# Reshaping a nanobody against a Rheinheimera NTF2 family protein

Target, a nuclear transport factor 2 (NTF2) family protein from Rheinheimera: MISLNPTIASYWHAFNRHDTEALLSCFDPEAVLLYQNQIWVGCADIQRWQHQHQQQLQLVGAAEQAGQTLVQAKAGQQVWCYMFALQDGKISRLIVEPGVAA

Starting nanobody: QVQLVESGGGLVQAGGSLRLSCAASGFNFRIAAMAWYRQAPGKEREWVAAISAGGDNTRYADSVKGRFTISRDNAKNTVYLQMNSLKPEDTAVYYCNVLELTPGYLMRDYWGQGTQVTVSA

Computed backbone of the complex, before any changes:
Amino acid sequence: MISLNPTIASYWHAFNRHDTEALLSCFDPEAVLLYQNQIWVGCADIQRWQHQHQQQLQLVGAAEQAGQTLVQAKAGQQVWCYMFALQDGKISRLIVEPGVAA
Amino acid sequence: QVQLVESGGGLVQAGGSLRLSCAASGFNFRIAAMAWYRQAPGKEREWVAAISAGGDNTRYADSVKGRFTISRDNAKNTVYLQMNSLKPEDTAVYYCNVLELTPGYLMRDYWGQGTQVTVSA
């Protein structure tokens, strides 16, 4: 069973529906998103990032470590690793990397 | 262990310049994105600038765009922040931070003691 912080759960719901407004509401206004060595900061950047990365992801697993949430998700055979850090109930940092089966 | 040591702060007059350095150790610096944050008295810590591992992607907070430049020297495991046209509102303790890419490693925020920048009117 995957039990997620409500903000992170809302992120996944918004991401998979391609609901830009709901997605951006999950982020701190100056949140930092690192996507495969690309740096996106703040709502305008993250909106542009979402428009370039519209895919459906199935949650595979999640873990809590040191106050951060690690989520693995799949699109077909491609595994992605998402690492969420929250501050005051908003995503303050998010790192997204392609994963390996492990 | 990850260690980050900021230096280069000081007292400067408005309009002046400072260059901050952050010496990094304890991780593979070449594959990590780096960022600068600052915290003014009585305020929350805020993001200032970020740079990709290769140095080819940089981003800045709107308040510092055109005045600050982030850079890195991977041979020296050092990230820099060149601060020009300084304003009194830039007064803060400046911290560097690692944006580590491995999933398990990101779980920890690594901060140094910071370096004080004071800009007098």

The site lies mostly on the target's β-strands, where Val32, Leu34, Ile39, Val41, Met83 and Ile95 offer nonpolar surface alongside polar Gln68 and Arg93. A target helix contributes Asp45. The nanobody sets CDR2 against target Ile39 and framework Trp47 against target Val41, while CDR3 reaches across the strands.

Residues are numbered sequentially along each chain, not by an antibody scheme. All structures here are models, and every effect on binding is computed from them rather than measured. Each design is built on the baseline, the best sequence so far.

## 1. G54S/L106P/D109E

In CDR3, Leu106 rests on target Ile95 and hydrogen-bonds through its backbone to target Gln68, while Asp109 pairs with target Arg93. Gly54 in CDR2 has no steady partner. Predicted affinity decreases, and the complex cannot be modelled reliably. Proline may distort the loop, but the three effects cannot be separated.

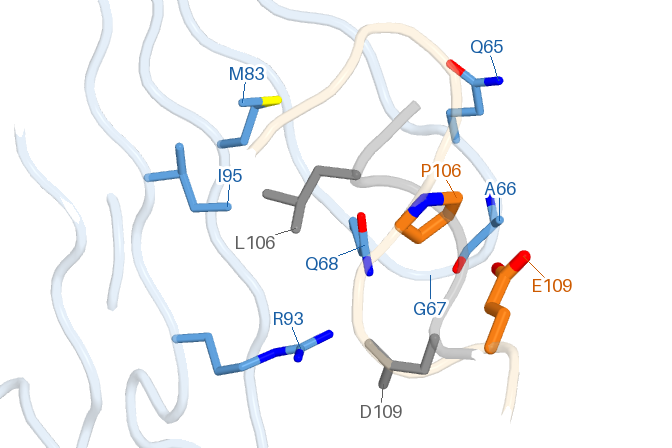
L106P/D109E overlaid on the baseline pose near target Gln68, Arg93 and Ile95, with old side chains gray, new ones orange and target residues blue. Throughout, dashed lines are the polar contacts of just the one model drawn; a bond that most other predictions lack is treated as absent in the text.

## 2. G54S/V98E/M107S

Gly54 now changes with two other CDR3 residues: Val98, which grazes target Arg93, and Met107, which holds target Gln68 by packing and a backbone hydrogen bond. This is a poorer predicted binder, with no dependable placement. Either the added charge or the lost methionine bulk could be responsible.

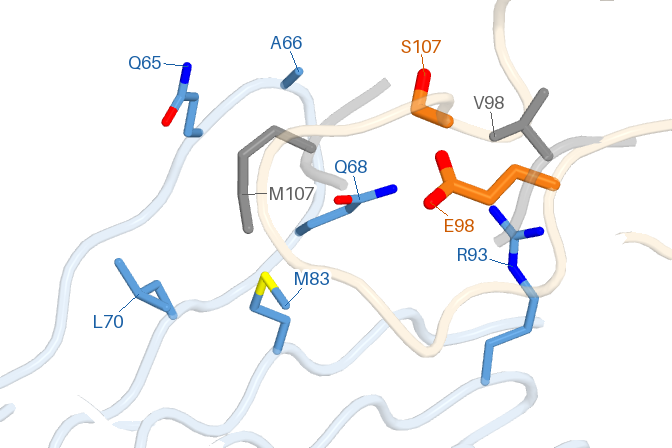
V98E/M107S overlaid on the baseline pose near target Gln68, Met83 and Arg93.

## 3. L99K

Leu99 of CDR3 sits against target Val32, Leu34 and Arg93. Lysine brings a predicted loss. The pose is uncertain, but a positive charge probably fits badly between nonpolar side chains and an arginine.

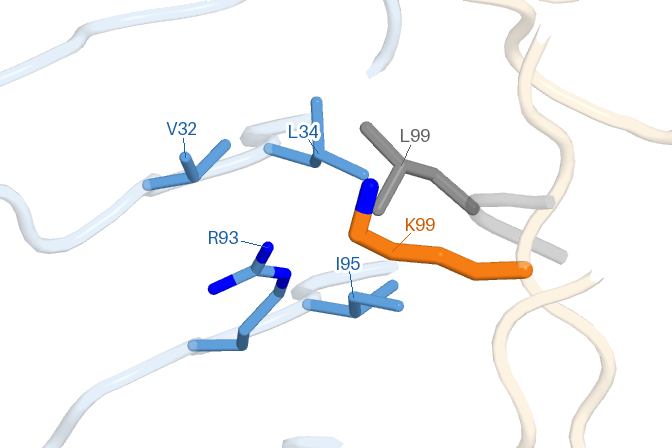
L99K with target Val32, Leu34, Arg93 and Ile95.

## 4. R59L

Arg59 of CDR2 forms a salt bridge with target Asp45, lies along target Ile39 and hydrogen-bonds to its backbone. With leucine, predicted affinity decreases and no trustworthy pose emerges. Leucine can supply neither polar interaction, which likely accounts for the cost.

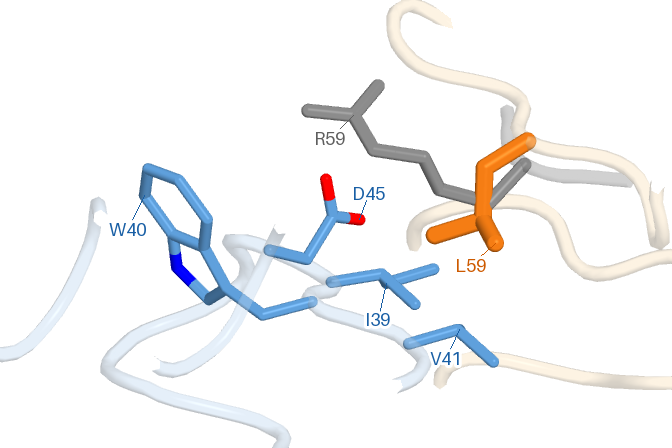
R59L overlaid on the baseline pose near target Ile39, Val41 and Asp45.

## 5. G104I

Gly104 in CDR3 only brushes target Met83. The isoleucine design is a poorer predicted binder and cannot be placed with confidence. A bulky, β-branched residue may crowd the loop or restrict its backbone.

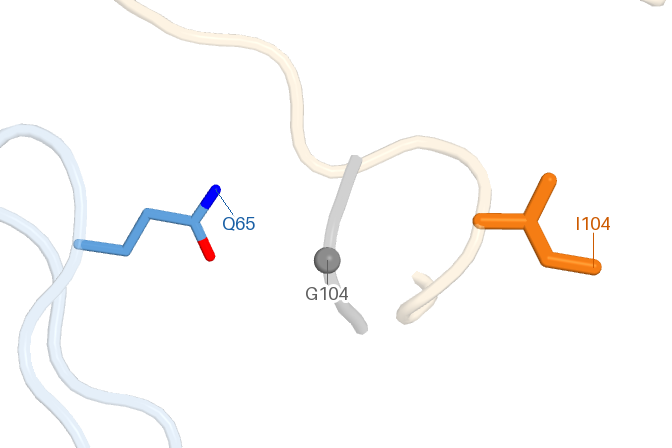
G104I overlaid on the baseline pose beside target Gln65.

## 6. S52L

Ser52 in CDR2 makes glancing contact with target Asn37 and Ile39. The result is a predicted loss, with the binding geometry unresolved. Leucine may be too large or too nonpolar for a spot beside the target's Asn37 loop.

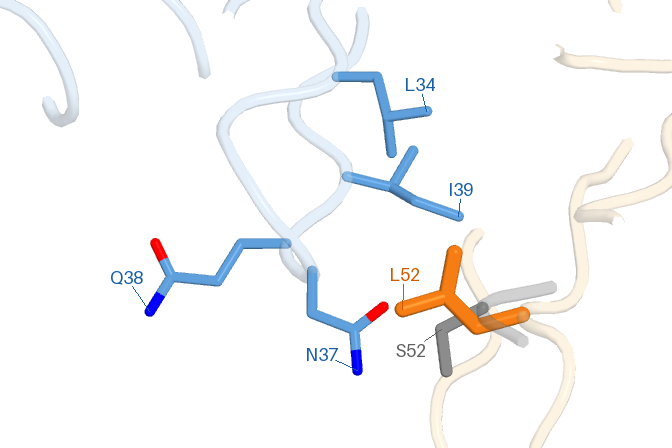
S52L with target Leu34, Asn37, Gln38 and Ile39.

## 7. G54T/L99D/R108T

Of these, only Leu99 is well engaged, on target Val32, Leu34 and Arg93. Gly54 has no lasting contact, and CDR3's Arg108 skims target Ala66 and Gln68. Predicted affinity decreases, leaving the starting nanobody as the baseline. There is no reliable pose to inspect, but placing aspartate on a nonpolar patch is a plausible cause, even with an arginine nearby.

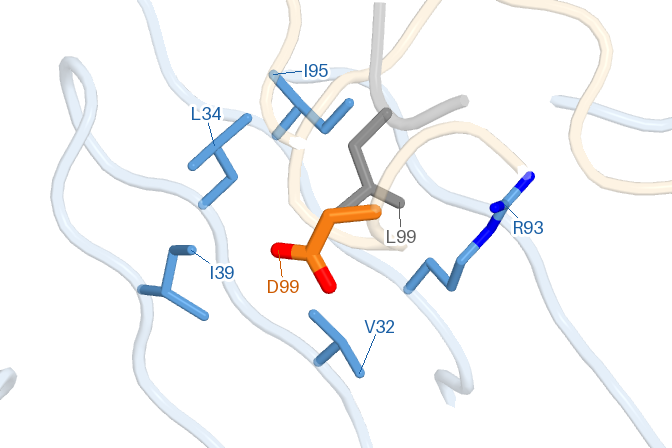
L99D overlaid on the baseline pose near target Val32, Leu34 and Arg93.

## 8. G104S

Gly104, at the fringe of target Met83, becomes serine. The predicted gain is large, and this design becomes the baseline.

Ser104 itself merely grazes target Gln65, but the nanobody shifts. Ser52 settles on target Ile39, Leu99 reaches target Ile95 and Leu101 meets target Met83, while Asn97 loses its hydrogen bond to target Arg93. The benefit therefore looks indirect: a small side chain may favor a loop shape that packs better, one that isoleucine does not support.

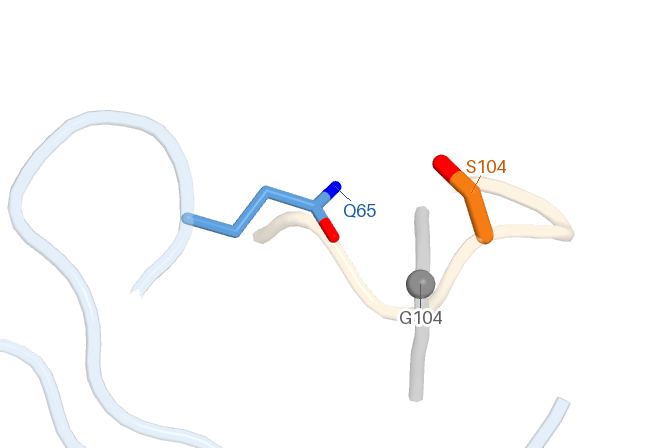
G104S beside target Gln65.

## 9. S52N/M107I

Ser52 now rests on target Ile39. Met107 spreads over target Gln68, Met83, Phe84, Ala85, Arg93 and Ile95. The pair makes a better predicted binder, and both substitutions are carried forward.

Asn52 keeps the Ile39 contact, touches target Asn37 and hydrogen-bonds to its backbone, which a leucine side chain could not do. Ile107 gives up target Phe84 and Ala85 but retains the rest, including the backbone bond to Gln68. Tyr105 also picks up target Cys81. The new hydrogen bond is an attractive explanation, though neither substitution is tested alone.

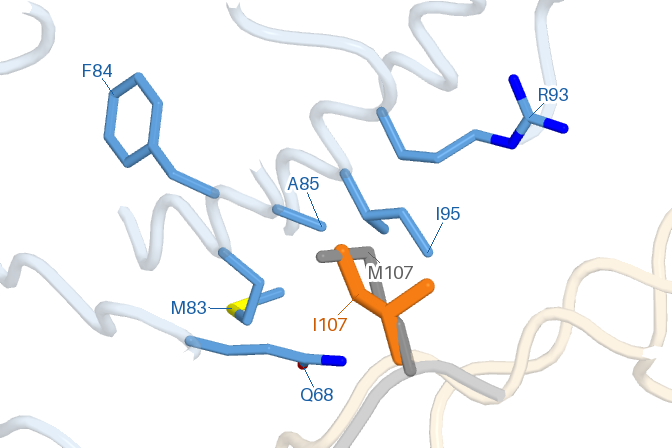
M107I with target Gln68, Met83, Phe84, Ala85, Arg93 and Ile95.

## 10. N57Q/Y105L

Asn57 in CDR2 hydrogen-bonds to the backbone of target Ile39, and Tyr105 in CDR3 covers target Leu70, Cys81 and Met83. Predicted affinity is essentially unchanged, so the baseline stays. Gln57 keeps the bond and leans on target Gln38 and Ile39, and Arg59 also bonds to that backbone. Leu105 loses target Cys81 but holds the other two, suggesting that the aromatic ring is dispensable.

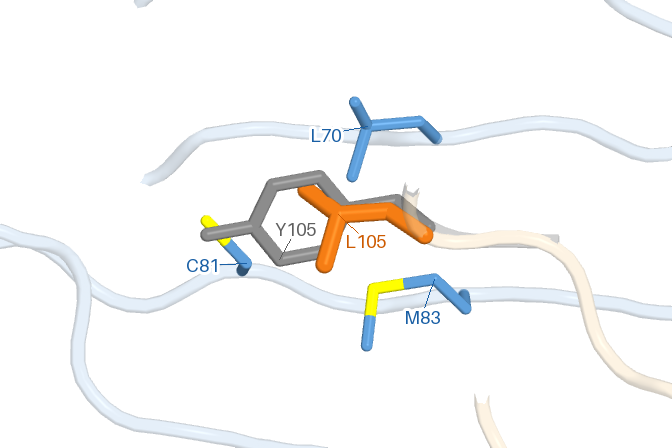
Y105L with target Leu70, Cys81 and Met83.

## 11. D56N/L99I

Asp56 in CDR2 lightly touches target Asn37, while Leu99 contacts target Val32, Leu34 and Arg93. There is no clear predicted gain or loss, and neither substitution is kept. Asn56 has no steady contact, and Ile99 preserves leucine's partners, so that patch appears to accept either isomer.

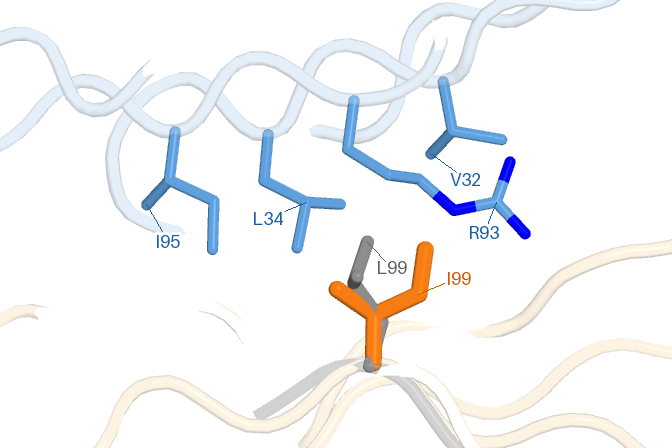
L99I with target Val32, Leu34, Arg93 and Ile95.

## 12. L99I/Y105L

Two CDR3 contacts change together: Leu99 on target Val32, Leu34 and Arg93, and Tyr105 on target Leu70, Cys81 and Met83. The design is a comparable predicted binder, and the baseline holds. Ile99 keeps its partners, Leu105 retains only target Leu70, and Ile107 stops packing against target Gln68. Some thinning of these contacts seems tolerable.

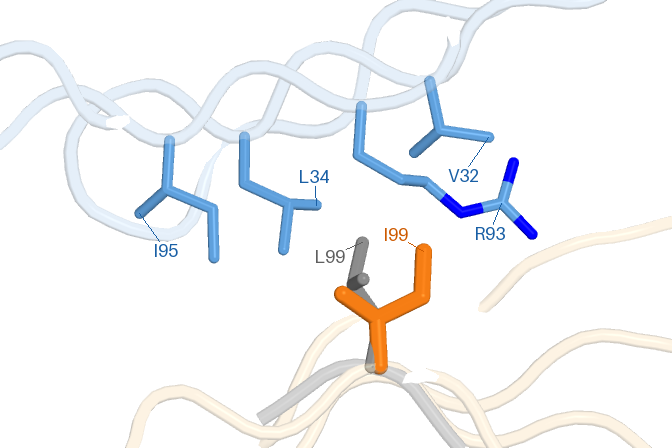
L99I among target Val32, Leu34, Arg93 and Ile95.

## 13. N57Q

Asn57, bonded to the backbone of target Ile39, now changes alone. Predicted affinity stays about level, and the substitution is not adopted. Gln57 maintains the bond, and its added packing against target Gln38 and Ile39 apparently contributes little.

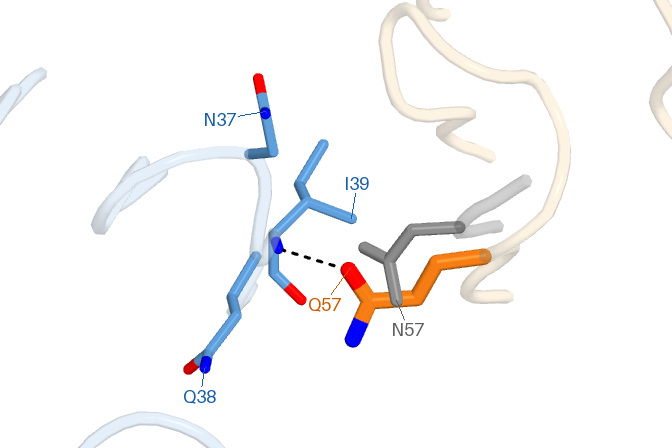
N57Q with target Asn37, Gln38 and Ile39.

## 14. Y105H/I107A

Tyr105 lies over target Leu70, Cys81 and Met83, and Ile107 over target Gln68, Met83, Arg93 and Ile95. Predicted affinity decreases sharply, and the model no longer settles on a credible pose. Histidine is more polar and alanine much smaller, so together they probably strip away the nonpolar cover around target Met83.

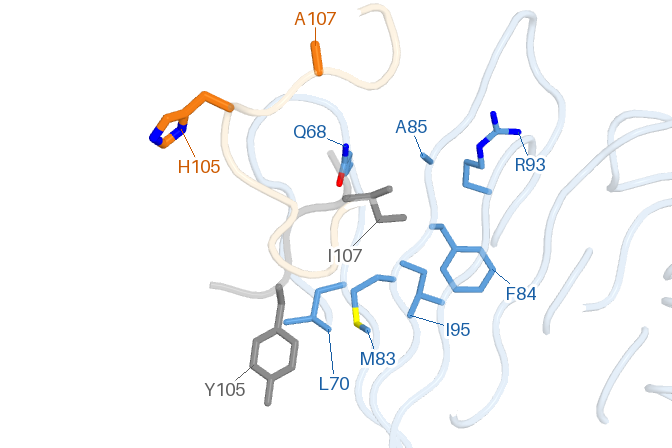
Y105H/I107A overlaid on the baseline pose near target Leu70, Met83 and Ile95.

## 15. R59N/L106F

Arg59 lies on target Ile39 and pairs with target Asp45, although the like charge of target Arg48 is close. Leu106 touches target Gln65 and Ala66. This is a far poorer predicted binder.

Asn59 stays against target Ile39 and hydrogen-bonds to its backbone and to target Asp45. Phe106 adds target Gln68 to its partners, while Ala33 in CDR1 loses target Leu34. A neutral hydrogen bond may be a weak replacement for the salt bridge, or the larger ring may disturb the fit. The contacts alone do not explain the size of the drop.

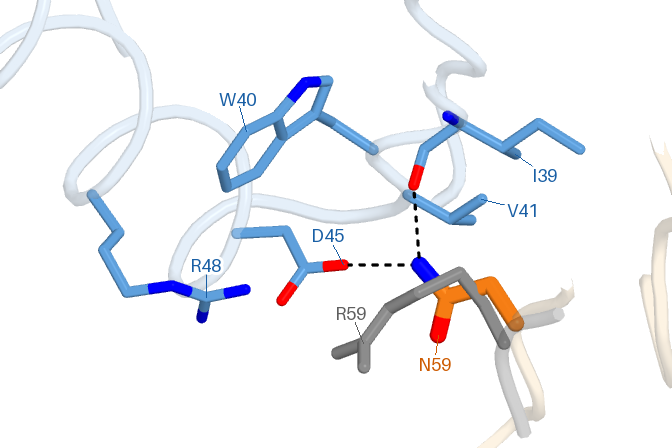
R59N with target Ile39, Asp45 and Arg48.

## 16. I51M/L99T/D109Y

Ile51 in CDR2 skims target Ile39, Leu99 contacts target Val32, Leu34 and Arg93, and Asp109 forms a salt bridge with that arginine. The combination gives a predicted loss.

Met51 remains peripheral. Thr99 hydrogen-bonds to target Arg93 but loses target Val32, and Tyr109 lies against the arginine while bonding to target Gln87 and Ser92. Packing also rearranges around Tyr105 and Ile107. The new hydrogen bonds probably fail to repay the lost charge pair and nonpolar contact.

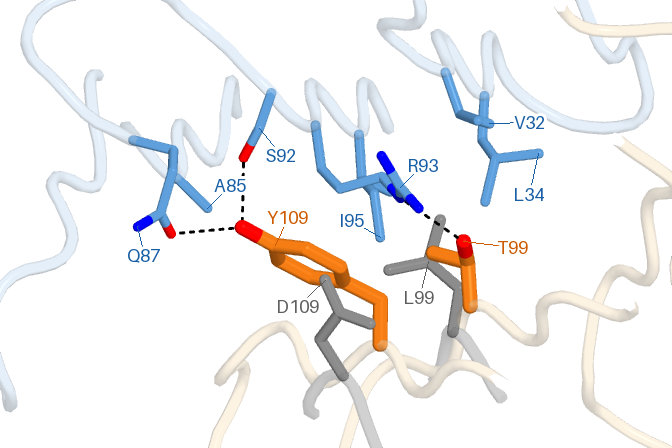
L99T/D109Y with target Val32, Leu34, Gln87, Ser92 and Arg93.

## 17. N52S/R59Q

Asn52 bonds to the backbone of target Asn37, Arg59 pairs with target Asp45, and both touch target Ile39. Predicted affinity decreases. Ser52 makes only faint contact, and Gln59 holds Ile39, bonding to its backbone, without engaging Asp45. Either missing polar link could explain the result.

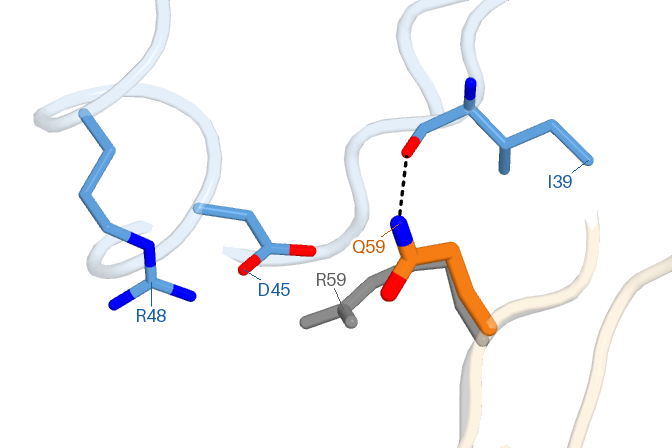
R59Q with target Ile39, Asp45 and Arg48.

## 18. M34A/N57Q/Y105L

Met34 in CDR1 has no steady target contact. Asn57 bonds to the backbone of target Ile39, and Tyr105 covers target Leu70, Cys81 and Met83. This is a better predicted binder, and all three substitutions enter the baseline.

Gln57 and Leu105 preserve those contacts, and Ala34 stays off the target. Arg59 gains target Val41 and Leu106 gains target Gln68, while Ala50 loses its packing against target Ile39 and Ile107 its packing against Gln68. Design 10 differs only in retaining Met34, so M34A makes the difference in this background. No direct contact explains it, though a smaller inward-facing residue might let the loops settle differently.

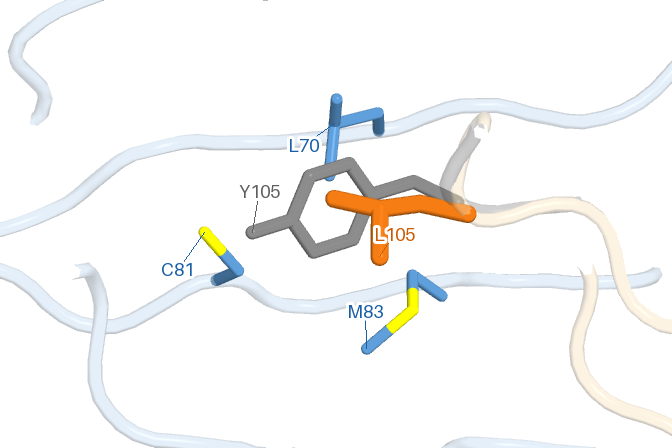
Y105L against target Leu70, Cys81 and Met83.

## The final design and what the target wants

Design 18 is the best overall. It carries M34A/S52N/N57Q/G104S/Y105L/M107I, has a confidently modelled interface and is a far better predicted binder than the starting nanobody.

Final sequence: QVQLVESGGGLVQAGGSLRLSCAASGFNFRIAAAAWYRQAPGKEREWVAAINAGGDQTRYADSVKGRFTISRDNAKNTVYLQMNSLKPEDTAVYYCNVLELTPSLLIRDYWGQGTQVTVSA

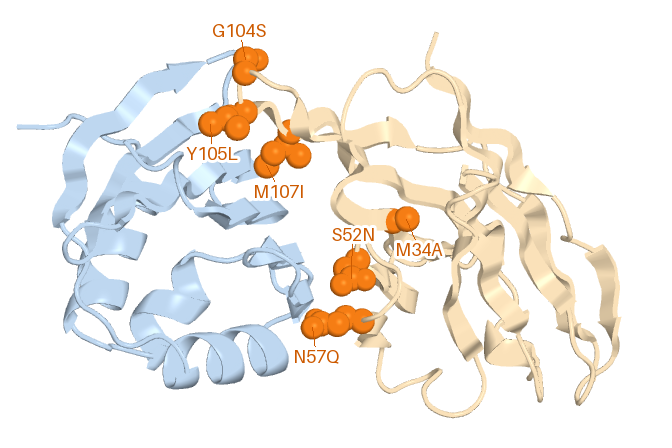
The final complex, with the target pale blue, the nanobody pale orange and side chains that differ from the start as orange spheres.

The predictions favor a nonpolar CDR3 laid across the target's strands. Binder Leu101, Leu105 and Ile107 surround target Met83 and extend to target Leu70, Cys81 and Ile95, while Leu106 covers target Gln65, Ala66 and Gln68. Leucine or isoleucine suits binder position 99, leucine or tyrosine suits 105, and isoleucine or methionine suits 107.

Around this patch they favor complementary charges: binder Arg59 with target Asp45, and binder Asp109 with target Arg93. The final model also pairs binder Arg30 with target Glu97, and bonds binder Tyr37 and Asn97 to target Arg93, though these positions are untested. Amides at binder positions 52 and 57 suit the target backbone at Asn37 and Ile39. Serine at 104 and, in the final background, alanine at 34 appear to help indirectly.

The predictions disfavor lysine at binder position 99, leucine at 52 and isoleucine at 104, and every design that replaces Arg59 fares worse. On the weaker evidence of combined substitutions, they also argue against other polar residues at 99, small residues at 107, histidine at 105, proline or phenylalanine at 106, and replacing Asp109.